A minibinder against a NifU-related protein from Maricaulaceae

We start with a 64-residue minibinder that lays two helices against its target, a NifU-related protein from Maricaulaceae involved in Fe-S cluster formation.

Here is the starting design: NEEIKMQKKLIKEKAEEIDELDEEEDEEYDSDGAFEIIEELNEVQELIYILIQKLRRLLKRERA

And here is the target, possibly one domain of the full protein: MSEIYTNDLLELAADILHIGRLPDPDGSASRVSRICGSELTLDLKVADGRIADLGLEVKACALGQASASVFARAALGADLEEIRVTREALRLMLKEGAPAPNGRFSALKALQPAASYRQRHGSIMLAFDAAEQAFEAALSQD

Computed backbone of the complex, before any changes:
Amino acid sequence: MSEIYTNDLLELAADILHIGRLPDPDGSASRVSRICGSELTLDLKVADGRIADLGLEVKACALGQASASVFARAALGADLEEIRVTREALRLMLKEGAPAPNGRFSALKALQPAASYRQRHGSIMLAFDAAEQAFEAALSQD
Amino acid sequence: NEEIKMQKKLIKEKAEEIDELDEEEDEEYDSDGAFEIIEELNEVQELIYILIQKLRRLLKRERA
Repeated sequence: MSEIYTNDLLELAADILHIGRLPDPDGSASRVSRICGSELTLDLKVADGRIADLGLEVKACALGQASASVFARAALGADLEEIRVTREALRLMLKEGAPAPNGRFSALKALQPAASYRQRHGSIMLAFDAAEQAFEAALSQD
Repeated sequence: NEEIKMQKKLIKEKAEEIDELDEEEDEEYDSDGAFEIIEELNEVQELIYILIQKLRRLLKRERA
């Protein structure tokens, strides 16, 4: 029936790294998808302009869980530019059928069929929306 | 592992169920109907989350 709920996608959705909160984050963000009630909280520590540690809590649909998993497994070492570029590429992949993001988050290509699932786009974007916001918060701290 | 295979199949079936509910919502919306559809979606979403957490535990056990 649906080609998006592959074995690989379901394992991504289940095997999310860095679950939990950080005790003293440099920046944090919480995001909610209004339609399906998905939610994600991301804590970051940033060193030398790159993600040095992270913790996240997420409750989302299978597609949102998988997107958060891709973020979590590849986030260490990412800088803000990589986050911003990936977030925009992901948005374009979903909204306009553009190619999947390149680079450390290229596993997002598993979500490319979700372009047809418009009601899931917000859930899929949660982790990357939160990442940009949390990173910007971390850089605003002195 | 047969238990992991069955769990994935169950998650896929429920995820497809919720996708079908979302598609039907667009054409016959009213305020009372919208609230009931949103509540039903949340209930199935909660079940899917629980099933994913069980899959997580099964995967950890196999890898240990």

Every structure and outcome you will meet is a computed prediction, and no affinity has been measured.

The binder's first helix runs past target Glu11, Leu10 and Tyr5 and brings two aspartates to target Arg120. Its second helix sets Ile52 and Leu55 against a nonpolar patch around target Ala14, flanked by salt bridges to target Lys59 and Asp15. All mutations are in the binder, and each design is built on the best so far, which we call the parent.

We begin with E16M and I52Y. Following these mutations, predicted binding is greatly reduced. In the parent, Glu16 hydrogen bonds to the backbone of target Ser2, and Ile52 nestles against target Ala13, Ala14 and Ala62. The variant cannot be placed reliably. Tyrosine may be too bulky there, but either mutation could be responsible.

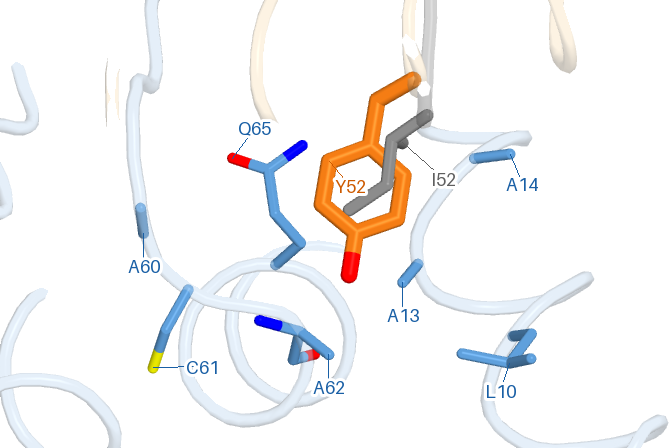
I52Y beside target Ala13, Ala14 and Ala62, with the old side chain gray, the new one orange and target residues blue. The close-ups each come from a single predicted structure, whose polar contacts are dashed; the text follows the consensus of the predictions, so the two can differ.

Next come R56A and R63K, and predicted affinity decreases relative to the parent. Binder Arg56 normally hydrogen bonds to the backbone of target Ala14 and Ile16, while binder Arg63 pairs with target Asp15. The new pose is uncertain. Lysine keeps the charge, but alanine's side chain cannot donate hydrogen bonds, which may be the greater cost.

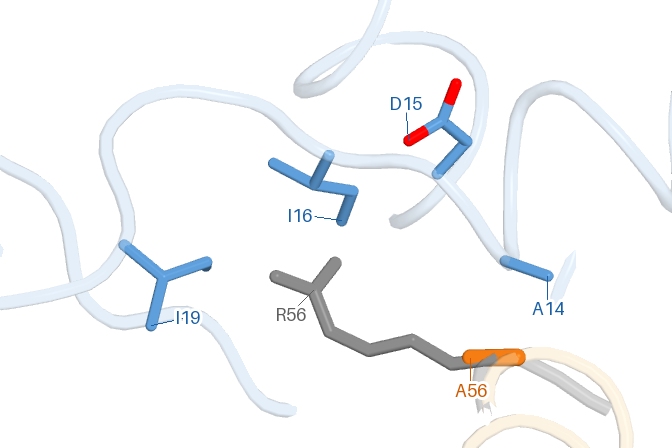
R56A near target Ala14, Asp15 and Ile16.

The design with I18M and L59M is predicted to perform better than the parent. Binder Ile18 only grazes target Arg120, whereas Met18 rests against both it and target Cys61. Binder Met59 keeps leucine's contact with target Glu11. The longer reach at 18 is a plausible explanation, though neither mutation is tested alone. We carry both forward.

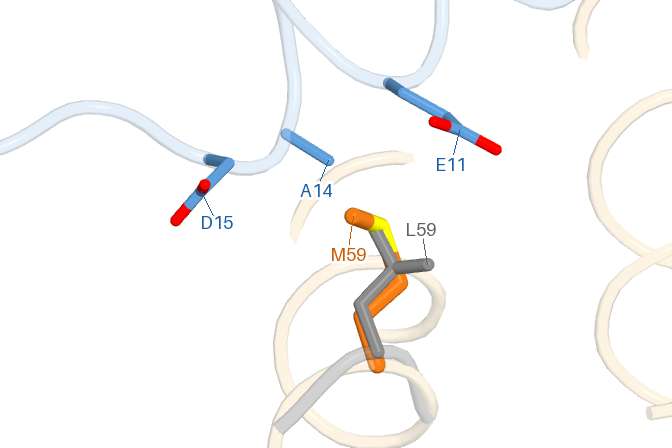
L59M near target Glu11, Ala14 and Asp15.

Now we examine E16N, I48L and I52H, and the result is a large predicted loss. The parent's Glu16 lies against target Met1, Ser2 and Tyr5, its Ile48 skims target Ala62, and its Ile52 covers the alanine patch. No trustworthy pose emerges. A polar histidine may suit those methyl groups poorly.

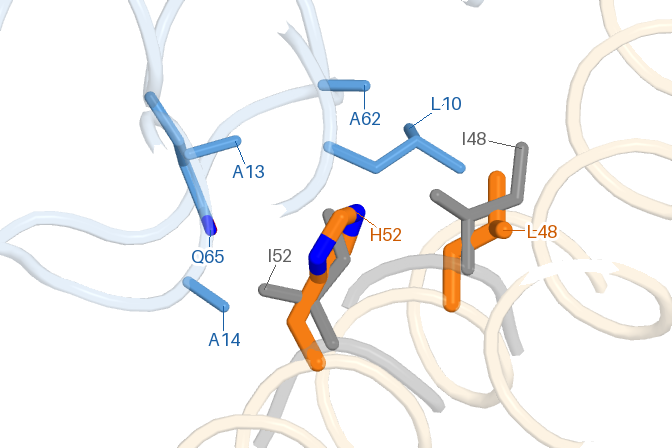
I52H and I48L near target Ala13, Ala14 and Ala62.

For modelled binding, the combination of K12I, E16L and L55R is highly detrimental. It replaces two binder residues that touch target Tyr5, and puts a charge where binder Leu55 meets target Leu10 and Ala14. Burying arginine could be costly, although without a dependable structure that remains an inference.

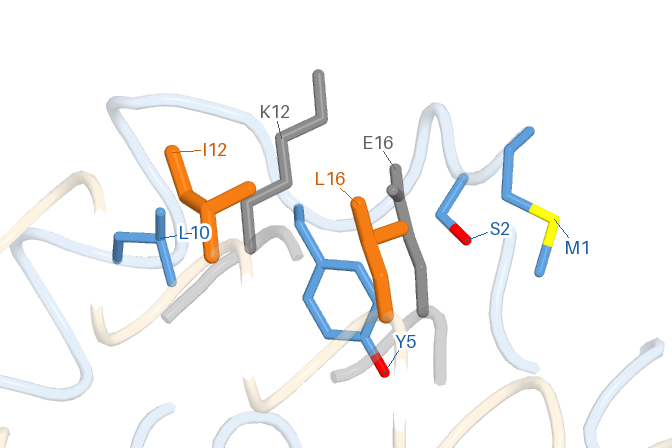
E16L and K12I near target Ser2, Tyr5 and Leu10.

The design with I11T, Y49L and R56S comes out as strongly affinity-lowering in the prediction. In the parent, Ile11 brushes target Leu10, Tyr49 lies on target Lys59, and Arg56 reaches the target backbone. All three replacements are smaller and may fall short of those partners. Where this variant would sit is unclear.

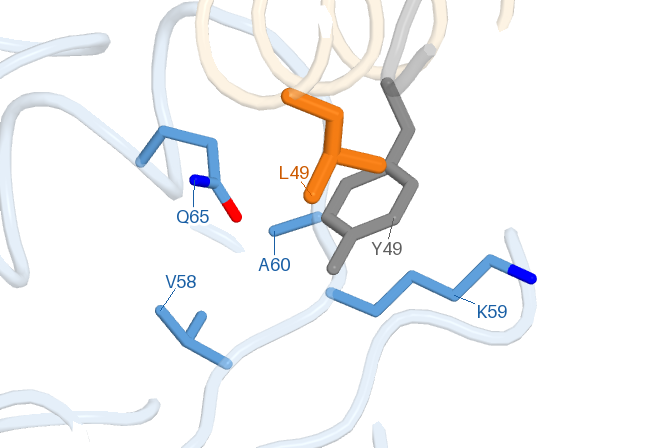
Y49L, with the variant laid onto the parent's pose, near target Val58 and Lys59.

Following E16H and I52V, predicted binding is sharply reduced. Again we have no reliable placement. Valine is just one carbon smaller than isoleucine, so you might suspect that the target's alanine patch needs an exact fit. But each design that changes binder Ile52 also removes Glu16, the partner of target Ser2, so we cannot separate the two.

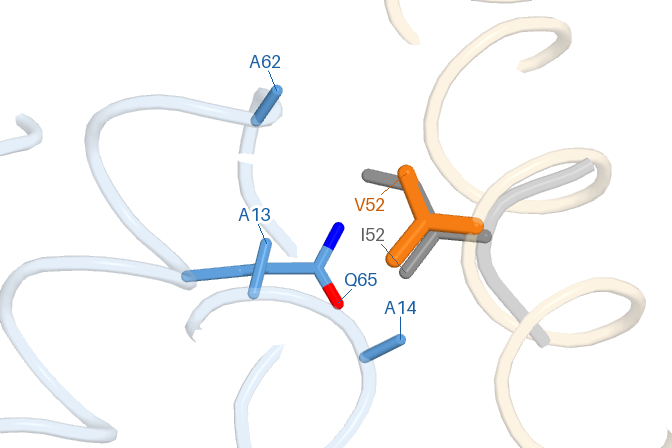
I52V near target Ala13, Ala14, Ala62 and Gln65.

With K12R, E46A and Q53N, expected affinity falls below the parent's. Binder Arg12 adds hydrogen bonds to target Asn7 and the Tyr5 backbone. However, Ala46 gives up the salt bridge to target Lys59, and Asn53 loses a faint contact with target Gln65. The missing charge pair may outweigh the new bonds.

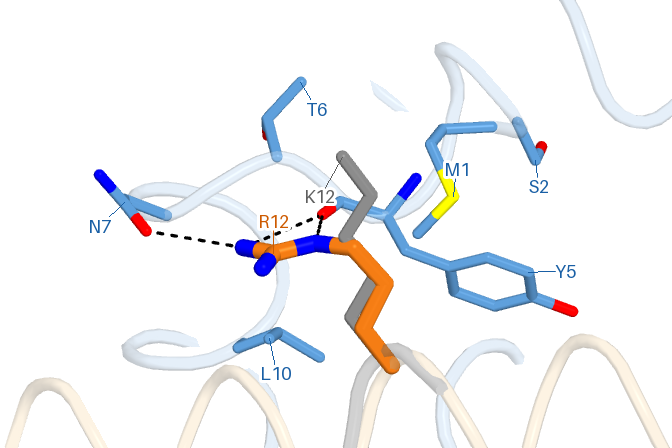
K12R near target Tyr5 and Asn7.

The design with D26E, E46D and R56Q is predicted to perform far worse than the parent. Binder Asp46 still pairs with target Lys59, but Glu26 loses the hydrogen bond to target Gln119. Binder Gln56 touches target Ala14 without making arginine's backbone bonds, perhaps for lack of reach. Binder Glu16 also loses its bond to target Ser2.

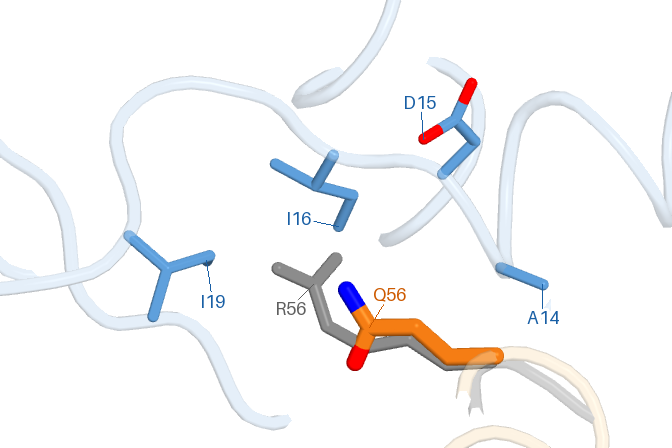
R56Q near target Ala14 and Ile16.

When we examine D26L with L55N, the result is a heavy loss in computed binding. Leucine cannot reproduce aspartate's hydrogen bond to target Gln119, and asparagine brings a polar amide to the spot facing target Leu10 and Ala14. Either mismatch could explain why no convincing complex appears.

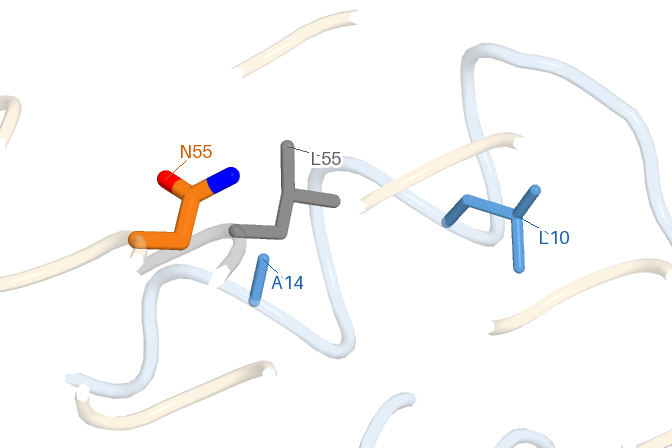
L55N near target Leu10 and Ala14.

For predicted binding, L55F with R56W is very damaging. Both parent residues lean on target Ala14, and two aromatic rings may crowd it. Tryptophan is also unlikely to reproduce arginine's bonds to the target backbone, though the pose is too uncertain to check.

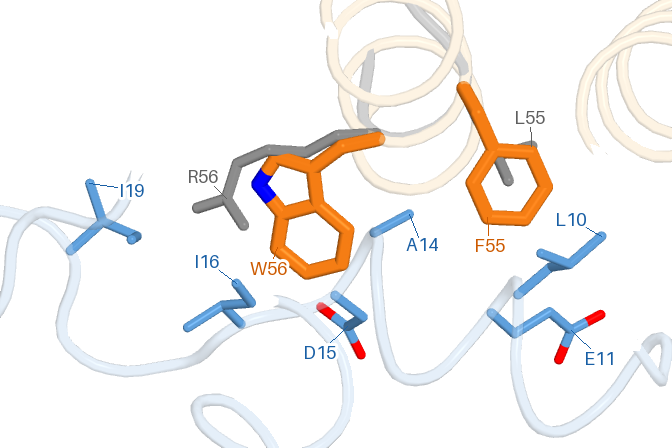
R56W and L55F, with the variant laid onto the parent's pose, near target Leu10, Ala14 and Ile16.

The pair A15E and Y49W is predicted to enhance affinity. Binder Ala15 touches only target Tyr5. Glutamate keeps that contact, hydrogen bonds to the backbone of target Ala62, and makes both a salt bridge and a backbone hydrogen bond with target Arg120. Binder Trp49 stays on target Lys59 and adds a bond to the backbone of target Val58, presumably through its ring NH. Both may contribute, and this becomes the parent.

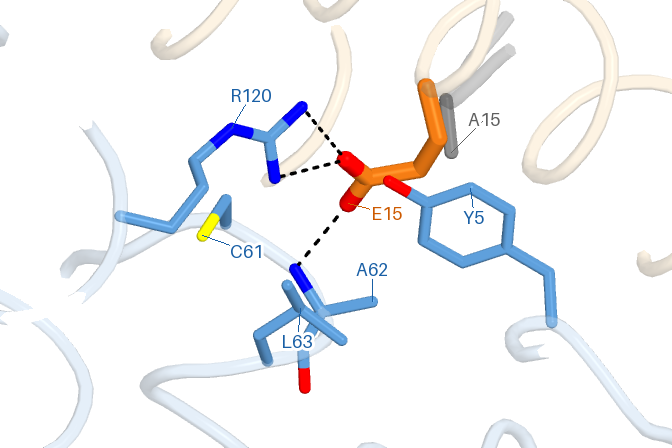
A15E near target Tyr5, Ala62 and Arg120.

Following K54R alone, modelled binding is reduced. Neither lysine nor arginine at this binder position makes lasting contact with the target, so the contacts do not explain the result.

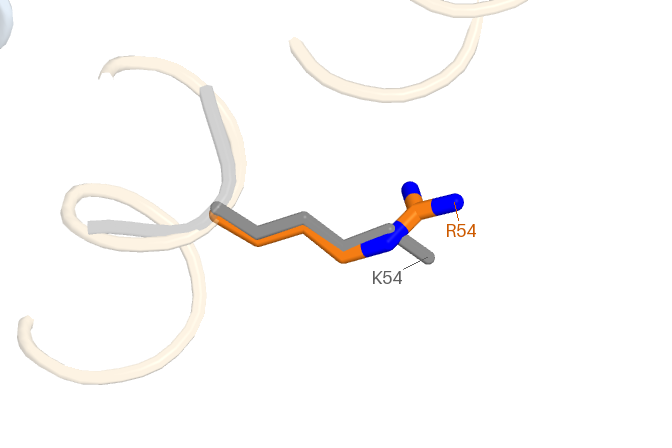
K54R, with no target residue close enough to be drawn.

With K8L, D26Q and Q45Y, predicted affinity drops steeply. Binder Leu8 loses lysine's salt bridge to target Glu11, while Gln26 gains a hydrogen bond to target Gln119. Binder Tyr45 covers target Cys36, Ala60 and Cys61 but lacks glutamine's bonds to the backbone of the latter two. Binder Glu15 and Glu25 lose hydrogen bonds too, so the ring may unsettle the wider fit.

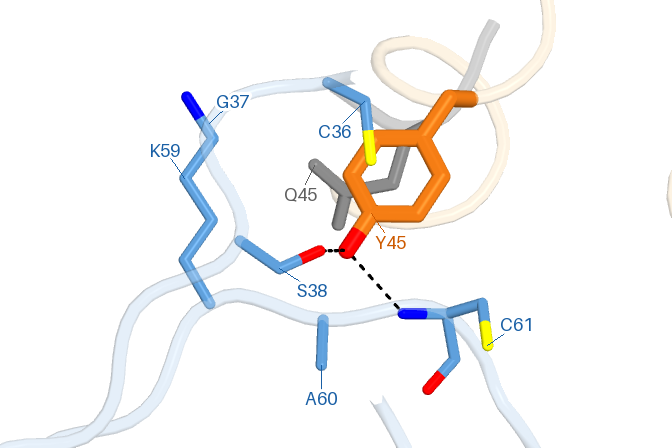
Q45Y near target Cys36, Ala60 and Cys61.

The D22Q design is expected to perform better than the parent. Aspartate forms a salt bridge with target Arg120. Glutamine instead lies against that arginine and hydrogen bonds to it, and adds a backbone hydrogen bond with target Gln119. With binder Glu15 and Asp19 already pairing with the arginine, a neutral amide may fit better than a third acid. We keep it.

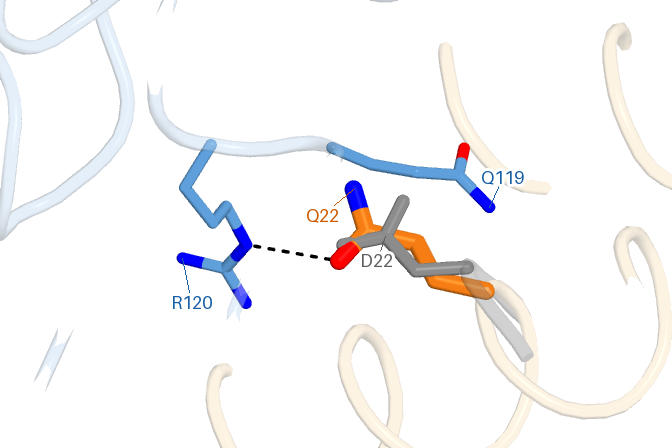
D22Q near target Gln119 and Arg120.

We turn to K8L, K9A and A34K, and the result is a predicted gain over the parent. Binder Leu8 stays against target Asn7 and Leu10 without the salt bridge to target Glu11, and binder Ile11 now settles on that same leucine. Binder positions 9 and 34 have no regular target partner before or after, so the credit is hard to assign. All three go forward. Since K8L also appears in the design with D26Q and Q45Y, those two now look likelier causes of that loss.

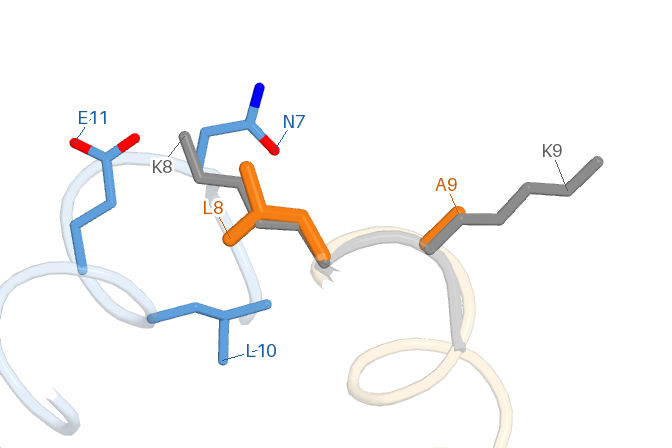
K8L and K9A near target Asn7, Leu10 and Glu11.

For computed binding, K12I by itself is detrimental. Isoleucine keeps lysine's contact with target Tyr5 and even adds target Leu10, so the contacts offer no clear reason. Touching more of the target does not guarantee a better design.

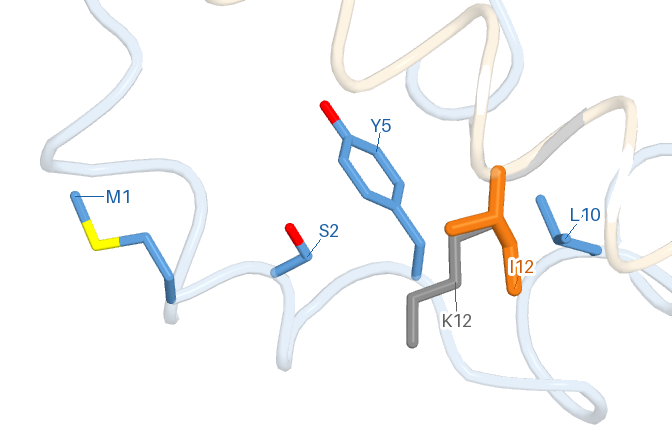
K12I near target Tyr5 and Leu10.

The L55Y design is predicted to lower affinity severely. Tyrosine keeps leucine's contact with target Ala14 and reaches target Glu11, but binder Met59 loses its own contact with that glutamate. The ring may displace its neighbour. Together with the arginine, asparagine and phenylalanine designs, this suggests a site suited to a modest aliphatic side chain.

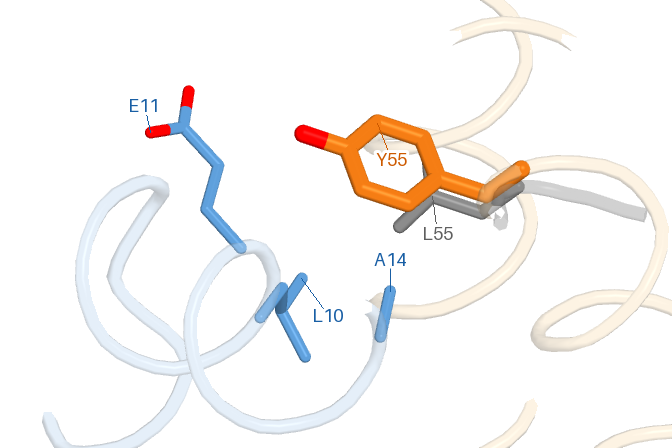
L55Y near target Leu10, Glu11 and Ala14.

So the best design overall carries K8L, K9A, A15E, I18M, D22Q, A34K, Y49W and L59M. Its predicted binding is far better than that of the starting design, and its interface is modelled with confidence.

Here is its sequence: NEEIKMQLALIKEKEEEMDELQEEEDEEYDSDGKFEIIEELNEVQELIWILIQKLRRLMKRERA

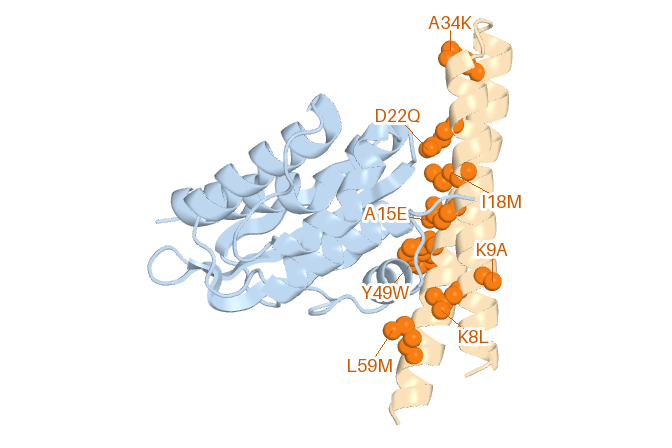
The final complex, with the target pale blue, the binder pale orange and side chains that differ from the start as orange spheres.

What, then, does this target want from a binder? On the first helix, the predictions favor acids at 15 and 19 that span target Tyr5 and Arg120, a neutral glutamine at 22, and methionine at 18 reaching target Cys61. They prefer lysine to isoleucine at 12. The best design also keeps Glu16 on target Tyr5 and sets Leu8 and Ile11 against target Leu10.

On the second helix, they favor aliphatic Ile52 and Leu55 over the target's alanines, an acid at 46 for target Lys59, and side chains that hydrogen bond to the target backbone, namely Gln45, Trp49 and Arg56. They argue against rings or polar groups at 52 and 55, and against giving up those backbone bonds for extra bulk. Among these interface positions, only 12, 22 and 55 are tested singly, so hold the other preferences more loosely.